# Mutating a nanobody against a DUF2141 domain

The nanobody covers a patch of a DUF2141 domain-containing protein from Caulobacteraceae where a short helix leads into an arginine-rich loop, beside strands that offer hydrophobic side chains and exposed backbone.

Target: MLKTLSLAVAMTLSATGAAAAELTLEFPEVGGGGQVSIAVFDNGEGWLRRTRPVWAETRAVGAGPIRVTRDLPPGAYAVMAYHDRNANGRLDTLPVGLPTEAYGFSNNSRGLFGPPAWRQAAFQLTGSGARQLIRLR

Starting nanobody: QVQLAETGGGLVQPGGARTLSCAASESISSFDGLGWYRQAPGKPRELVAEIALFGRLNYGDSLKGRFTISRDNAANTVNLQMNNLAPEDTALYYCNAKRYFFGTATNYWGQGTQVTVSS

The two are predicted to dock like this:
């Protein structure tokens, strides 16, 4: 009789060696209460349609800037965020499609008639990490 | 436990109009996405209309202008106004709600309501 299971214990070496990298997002000068809703995308279609973010999070507005950090695989990303001053979870949009709250995008980019295109907002997260300071206007 | 209930389906004549309504067991303001999908026999489920993150409205191809999605926070419903209906709009229509958590979406679905446009 033998203990064959000891070799069948394939160590599932986690693929964390996929070089997870630290993405830091900072939102300075957020005041007036409420919350900031943040969404991070890793592709242009999701960016355009605002669906399937790889990271979405809401943070209450307190004293000082908001800083959030996440480990993600290296690659291209883009960030959009808005300040919901009501903090009631409502996502209100004017009939013409403009947000009623302040918003901001990675690279502090802006489009001519709305959010910037993916190429304008995208940045590379490398193994050394990335930092995005995003102003909400 | 999130529950979504669709109403408003039924038989309609070509060129007609219909409003579908989806009642939610929780505040619709608590979801990151709200939408309507449809599935005709033998076809994959497809997007009809959605209110995505930050209020973005998305519509299925060629449906914009005929179909309008809206929310009614007082009634706690998500509504789909369908105009100028044609036989190709015959399908089972599903309400959908989404929450995102650390890159993962949880989808909630209703049971569906049948819309049949006579040929």
């Amino acid at each position: 009789m033998l203990k064959t299971l000891s070799l069948a214990v394939a160590m599932t070496l986690s693929a964390t060696g996929a070089a997870a990298a630290e993405l830091t997002l900072e939102f300075p000068e957020v005041g007036g209460g409420g919350q900031v809703s943040i969404a991070v995308f890793d592709n242009g279609e999701g960016w355009l349609r605002r669906t399937r973010p790889v990271w979405a999070e809401t943070r209450a507005v307190g004293a000082g800037p908001i800083r959030v950090t996440r480990d993600l695989p290296p690659g291209a990303y883009a960030v959009m965020a808005y300040h919901d001053r009501n903090a009631n979870g409502r996502l209100d949009t004017l009939p013409v499609g403009l947000p009623t709250e302040a918003y901001g995008f990675s690279n502090n980019s802006r489009g001519l008639f709305g959010p910037p295109a993916w190429r304008q907002a995208a940045f590379q997260l490398t193994g050394s990490g990335a930092r995005q300071l995003i102003r909400l206007r | 436990q999130v529950q979504l209930a669709e109403t408003g389906g039924g038989l309609v004549q070509p060129g007609g109009a219909r409003t579908l309504s989806c009642a939610a067991s929780e505040s619709i303001s608590s979801f990151d996405g709200l939408g309507w999908y449809r599935q005709a026999p033998g076809k994959p489920r497809e997007l009809v209309a959605e209110i995505a993150l930050f209020g973005r409205l998305n519509y299925g191809d060629s449906l914009k202008g005929r179909f309008t999605i809206s929310r009614d926070n007082a009634a706690n419903t998500v509504n789909l106004q369908m105009n100028n209906l044609a036989p190709e709009d015959t399908a089972l229509y599903y309400c959908n709600a989404k929450r995102y958590f650390f890159g993962t979406a949880t989808n909630y679905w209703g049971q569906g309501t049948q819309v049949t446009v006579s040929s």

Numbering is sequential along each chain, with no antibody scheme. The binder's CDR2 loop lies against target Leu48 to Arg50, and its Phe54 rests on target Ser37, Ala39, Met80, Ala81, Tyr82 and Leu91. CDR3 follows target Arg52 to Val54 and reaches Arg70.

Nothing here is measured: the structures are predictions, and each outcome comes from comparing modelled interfaces. Every variant is built on and compared with the template, the best design so far.

1. L53W in CDR2 with F102W in CDR3 is predicted to weaken binding greatly. In the template, binder Leu53 packs against target Phe41, Arg50 and Pro53 and shares a backbone hydrogen bond with Arg50, while binder Phe102 leans on target Arg70. The variant has no reliable placement. An indole may be too large for the leucine's space, though either mutation could be responsible.

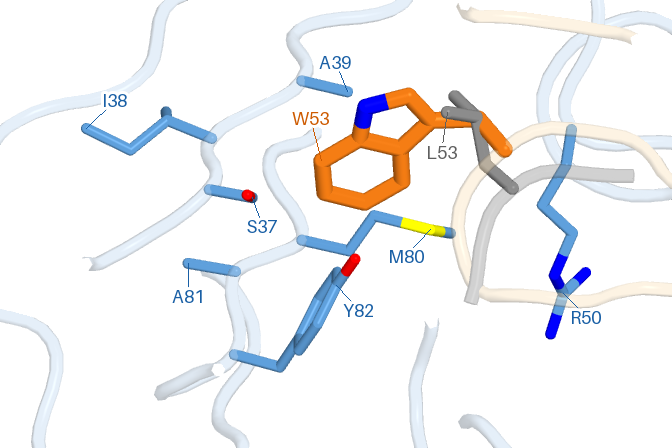
L53W near target Ala39, Arg50 and Tyr82, with the old side chain gray, the new one orange and target residues blue. These views use one predicted model apiece and draw its polar contacts as dashes; the text counts only contacts that most of the models share.

2. With A52Y and G55P, both in CDR2, computed binding goes down sharply. Binder Ala52 normally touches target Arg50, and Gly55 grazes target Leu91. No trustworthy complex emerges. Tyrosine needs much more room than alanine and proline restricts the backbone, so either might distort the loop.

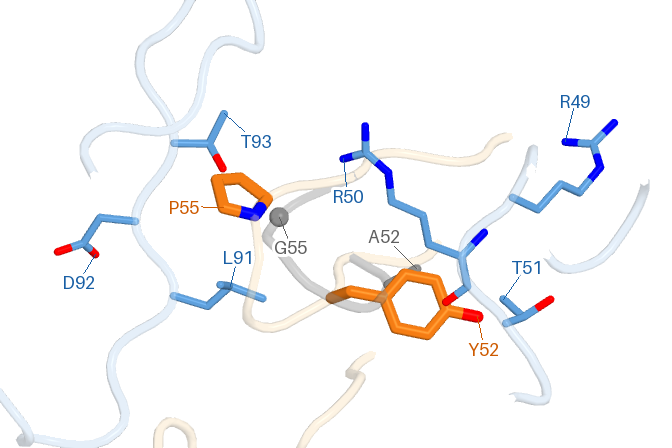
A52Y and G55P overlaid on the template's pose, near target Arg50, Thr51 and Leu91.

3. The CDR2 pair R56K and N58R is computed to be strongly unfavorable. Binder Arg56 hydrogen-bonds to the backbone of target Leu48 and packs on Arg49 and Arg50. Binder Asn58 lies against target Arg49 and bonds to its backbone. The variant's position is uncertain, but adding a long cation beside these arginines is a plausible cause.

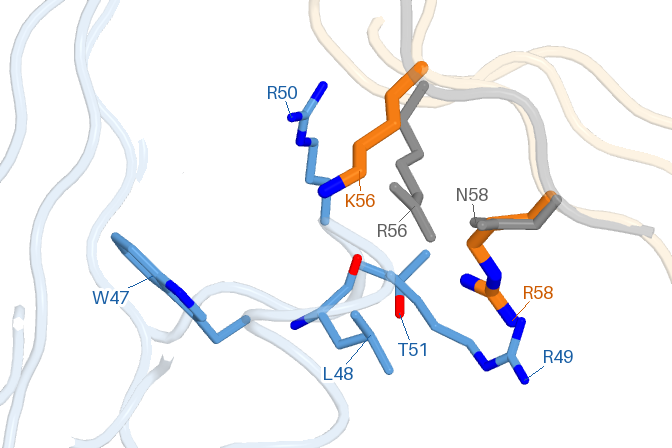
R56K and N58R overlaid on the template's pose, beside target Leu48, Arg49 and Arg50.

4. K98R and F102E, in CDR3, are predicted to strengthen binding. Binder Lys98 has no steady contact, whereas the arginine hydrogen-bonds to target Thr51 and packs on Arg52 despite their like charges. Binder Glu102 trades the phenylalanine's packing on target Arg70 for a hydrogen bond from its own backbone. An acid may also suit this basic surface, but the two contributions cannot be separated. This variant becomes the template.

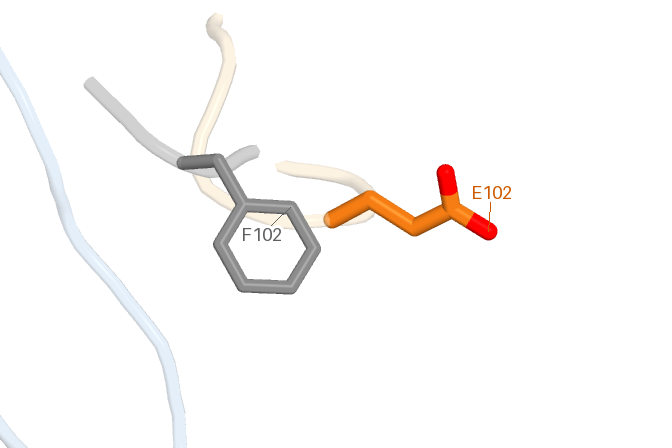
F102E with the old binder overlaid on the new pose, and no target residue close enough to draw.

5. Combining G55S in CDR2 with Y100L in CDR3 sends computed binding far down. Binder Tyr100 now packs on target Pro53 and Ala56 and hydrogen-bonds to the Pro53 backbone. Leucine, lacking a hydroxyl, meets target Trp55 instead, while binder Ser55, like the glycine, only brushes the surface. The nanobody shifts, losing its Arg56 packing on target Arg49, its Glu102 bond to target Arg70, and a salt bridge from framework Arg71 to target Asp92. The tyrosine may help hold the whole binder in register.

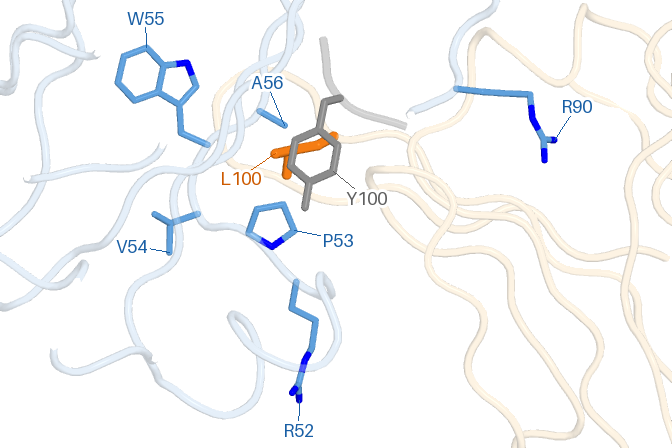
Y100L beside target Pro53, Trp55 and Ala56.

6. A52L in CDR2, with N96Y, G103H and T104I in CDR3, is predicted to weaken binding severely. In the template, binder Ala52 touches target Thr51, Asn96 skims target Arg52, Gly103 pairs its backbone with target Ala56, and Thr104 hydrogen-bonds to target Arg70. Isoleucine removes the threonine's hydroxyl and the other mutations add bulk, but without a dependable model the cause stays open.

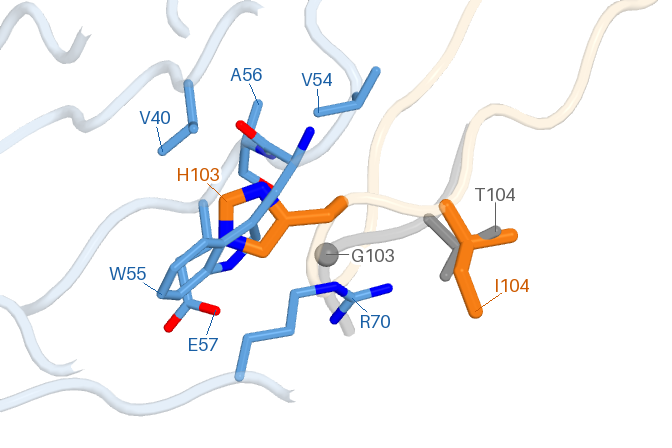
G103H and T104I overlaid on the template's pose, near target Trp55, Ala56 and Arg70.

7. G33K in CDR1 and G103Y in CDR3 are computed to be highly unfavorable together. Binder Gly33 has no lasting target contact, while Gly103 bonds to the backbone of target Ala56. The variant finds no convincing orientation. Replacing two glycines could alter the shape of either loop.

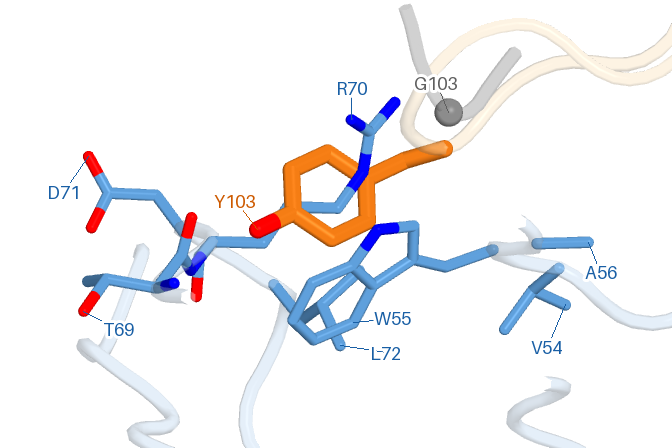
G103Y overlaid on the template's pose, near target Trp55, Ala56 and Arg70.

8. When G103Y accompanies F31L in CDR1, computed binding again goes down steeply. Binder Phe31 makes no steady contact with the target, and the complex again cannot be placed reliably. The shared tyrosine may disturb the pairing with target Ala56 in this template, although it is never tested alone.

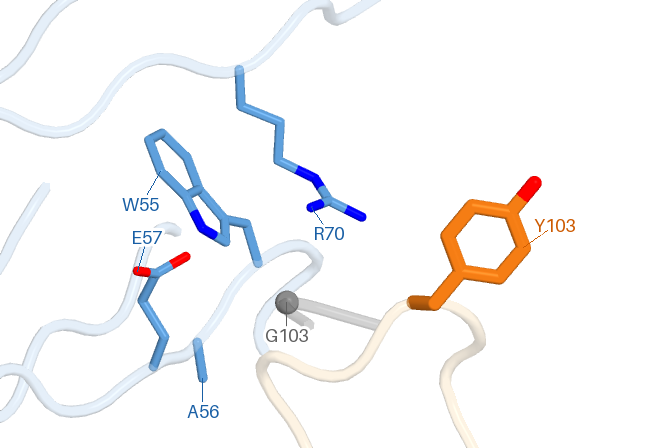
G103Y overlaid on the template's pose, beside target Trp55, Ala56, Glu57 and Arg70.

9. R56Y in CDR2, with R98K, F101R and E102D in CDR3, leaves computed binding essentially unchanged. Binder Tyr56 still packs on target Arg49 and Arg50 but drops the bond to Leu48. Binder Lys98 loses the arginine's contacts, the shorter Asp102 hardly reaches target Arg70, and position 101 has no steady contact either way. The salt bridge to target Asp92 also disappears. Removing a cation beside the target's arginines might offset these losses. The template is retained.

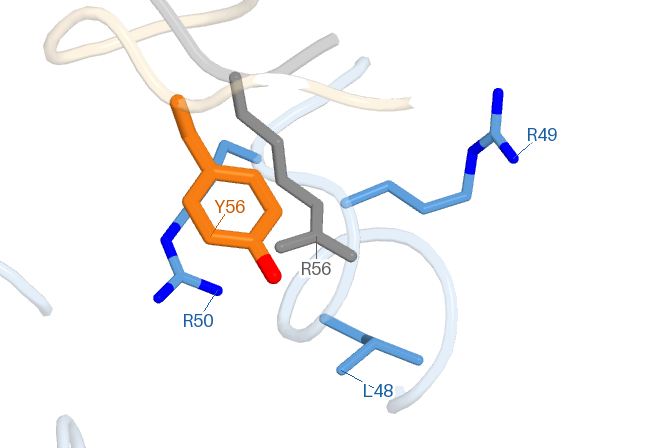
R56Y against target Leu48, Arg49 and Arg50.

10. D32F and L34M in CDR1, with Y100L and E102D in CDR3, are predicted to weaken binding drastically. Binder Asp32 only grazes target Leu91 and Leu34 has no steady contact, whereas Tyr100 and Glu102 hydrogen-bond to target Pro53 and Arg70. No credible arrangement results. Since E102D appeared in the neutral variant 9, suspicion falls more on the lost tyrosine or the CDR1 mutations.

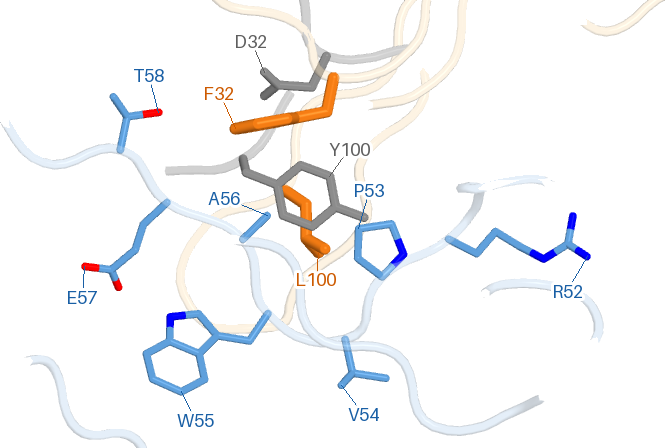
Y100L and D32F, with target residues Arg52 through Thr58.

11. F31Y in CDR1, E50F and Y59R in CDR2, and R98P in CDR3 bring computed binding down heavily. Binder Glu50 and Arg98 both hydrogen-bond to target Thr51, and neither replacement side chain can do so. Binder Tyr59 lightly touches target Arg49, an unpromising neighbor for another arginine, while Phe31 lacks a steady contact. These explanations are tentative because the variant's placement is unresolved.

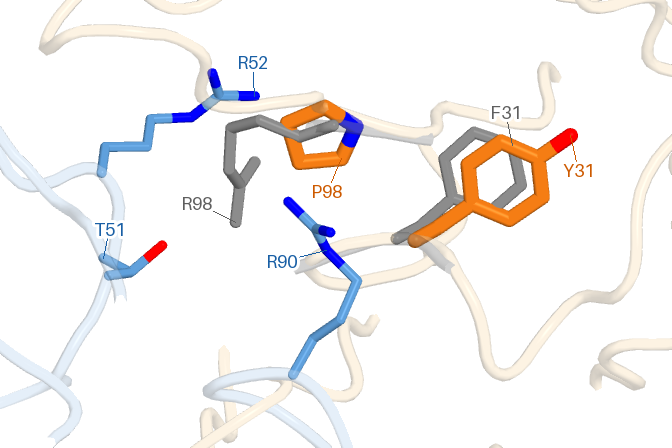
R98P and F31Y overlaid on the template's pose, near target Thr51, Arg52 and Arg90.

12. L53F in CDR2 with Y100A in CDR3 is computed to be very unfavorable. Binder Leu53 and Tyr100 both pack on target Pro53, and both hydrogen-bond to the target backbone. The variant yields no reliable complex. Enlarging one side chain while truncating the other probably spoils the fit around this proline.

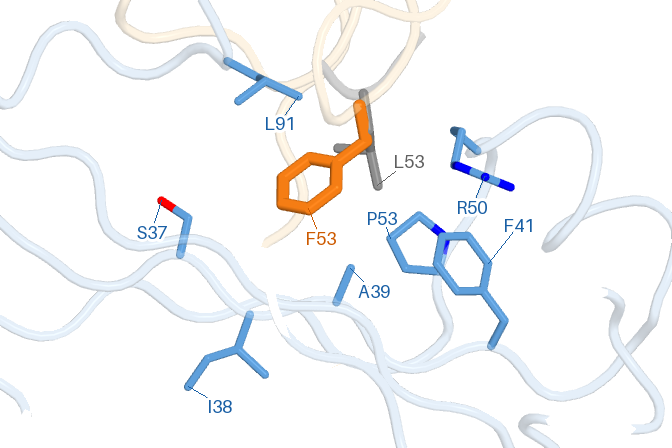
L53F among target Ala39, Phe41, Arg50 and Pro53.

13. With R56K in CDR2 and F101K in CDR3, computed binding goes up. Binder Lys56 keeps the packing on target Arg49 and Arg50 but loses the bond to Leu48, and Lys101 has no more steady contact than the phenylalanine. The bond from binder Glu102 to target Arg70 is lost too, so the contacts do not explain the gain. Lysine is evidently acceptable at position 56 here, which points toward N58R as the problem in variant 3. This variant becomes the template.

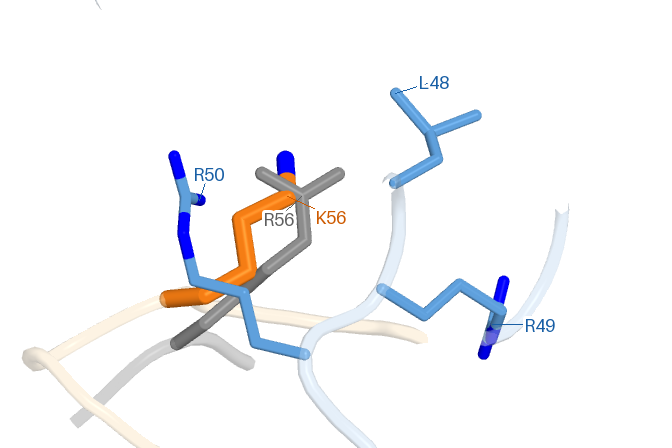
R56K beside target Leu48, Arg49 and Arg50.

14. D32N in CDR1, G55N in CDR2, and G103R and N107D in CDR3 are together computed to be favorable. Binder Asn32 gives up a salt bridge that the aspartate makes with target Arg90 in this template, and position 107 still has no steady contact. The two glycines barely reach the target, but Asn55 hydrogen-bonds to the backbone of target Gly89, and Arg103 to that of target Asp71. Binder Glu102 also gains a backbone pairing with target Ala56. These bonds plausibly outweigh the lost salt bridge, and all four mutations enter the template.

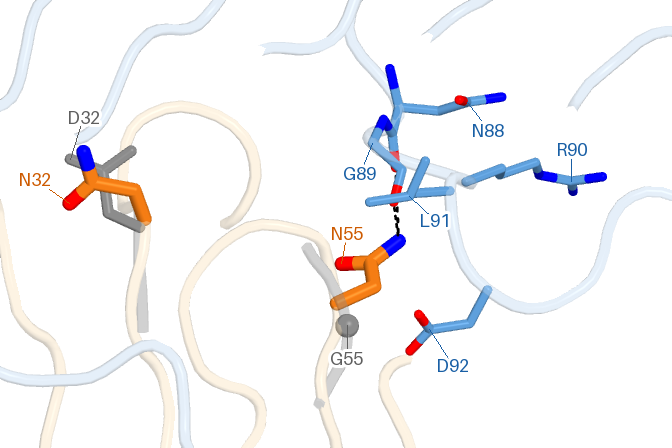
G55N and D32N near target Gly89, Arg90 and Leu91.

15. Y100I and R103Y, both in CDR3, are predicted to weaken binding. Binder Tyr103 keeps a bond to the backbone of target Asp71 and adds packing on Trp55, Arg70 and Leu72, so a ring can fit here. Binder Ile100 touches target Pro53 and Ala56 but loses the tyrosine's packing and backbone bond at target Arg52, and the nanobody shifts. That loss may cost more than the new packing returns. The template is retained.

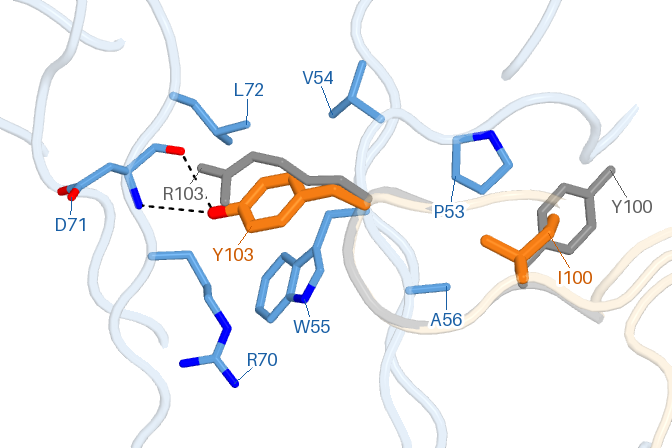
R103Y and Y100I near target Pro53, Trp55, Arg70 and Leu72.

The best design is variant 14, which carries D32N, G55N, R56K, K98R, F101K, F102E, G103R and N107D. Its modelled interface is confident, and its predicted binding is far stronger than the starting nanobody's.

Final nanobody: QVQLAETGGGLVQPGGARTLSCAASESISSFNGLGWYRQAPGKPRELVAEIALFNKLNYGDSLKGRFTISRDNAANTVNLQMNNLAPEDTALYYCNARRYKERTATDYWGQGTQVTVSS

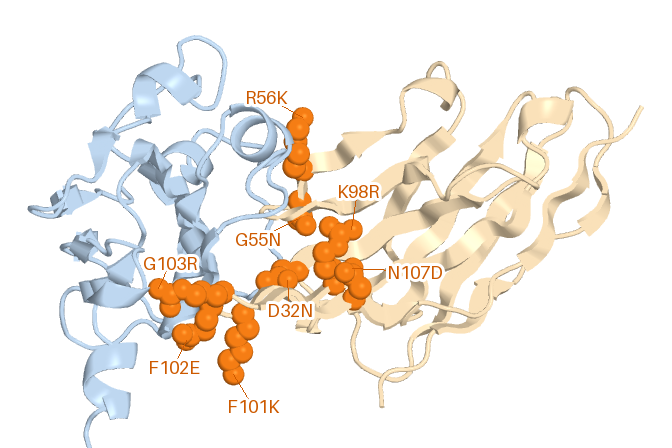
The final complex, with the target pale blue, the binder pale orange and side chains that differ from the start as orange spheres.

For this target, the predictions favor a close-fitting hydrophobic center in CDR2: a small binder Ala52, Leu53 against target Phe41, Arg50 and Pro53, and Phe54, never varied, over target Ala39, Met80 and Tyr82. Binder position 56 needs to pack along target Arg49 and Arg50, which arginine, lysine and tyrosine all manage. In CDR3, Tyr100 supplies both a ring and a hydrogen bond, and every variant replacing it lowers computed binding, though always alongside other mutations.

Around this center, the predictions favor hydrogen bonds to the target's backbone, from binder Asn55 to Gly89, Asn58 to Arg49, Glu102 to Ala56 and Arg103 to Asp71. They argue, from combined mutations only, against enlarging binder positions 52 and 53, putting proline at 55 or 98, placing arginine at 58, or exchanging Tyr100 for an aliphatic residue.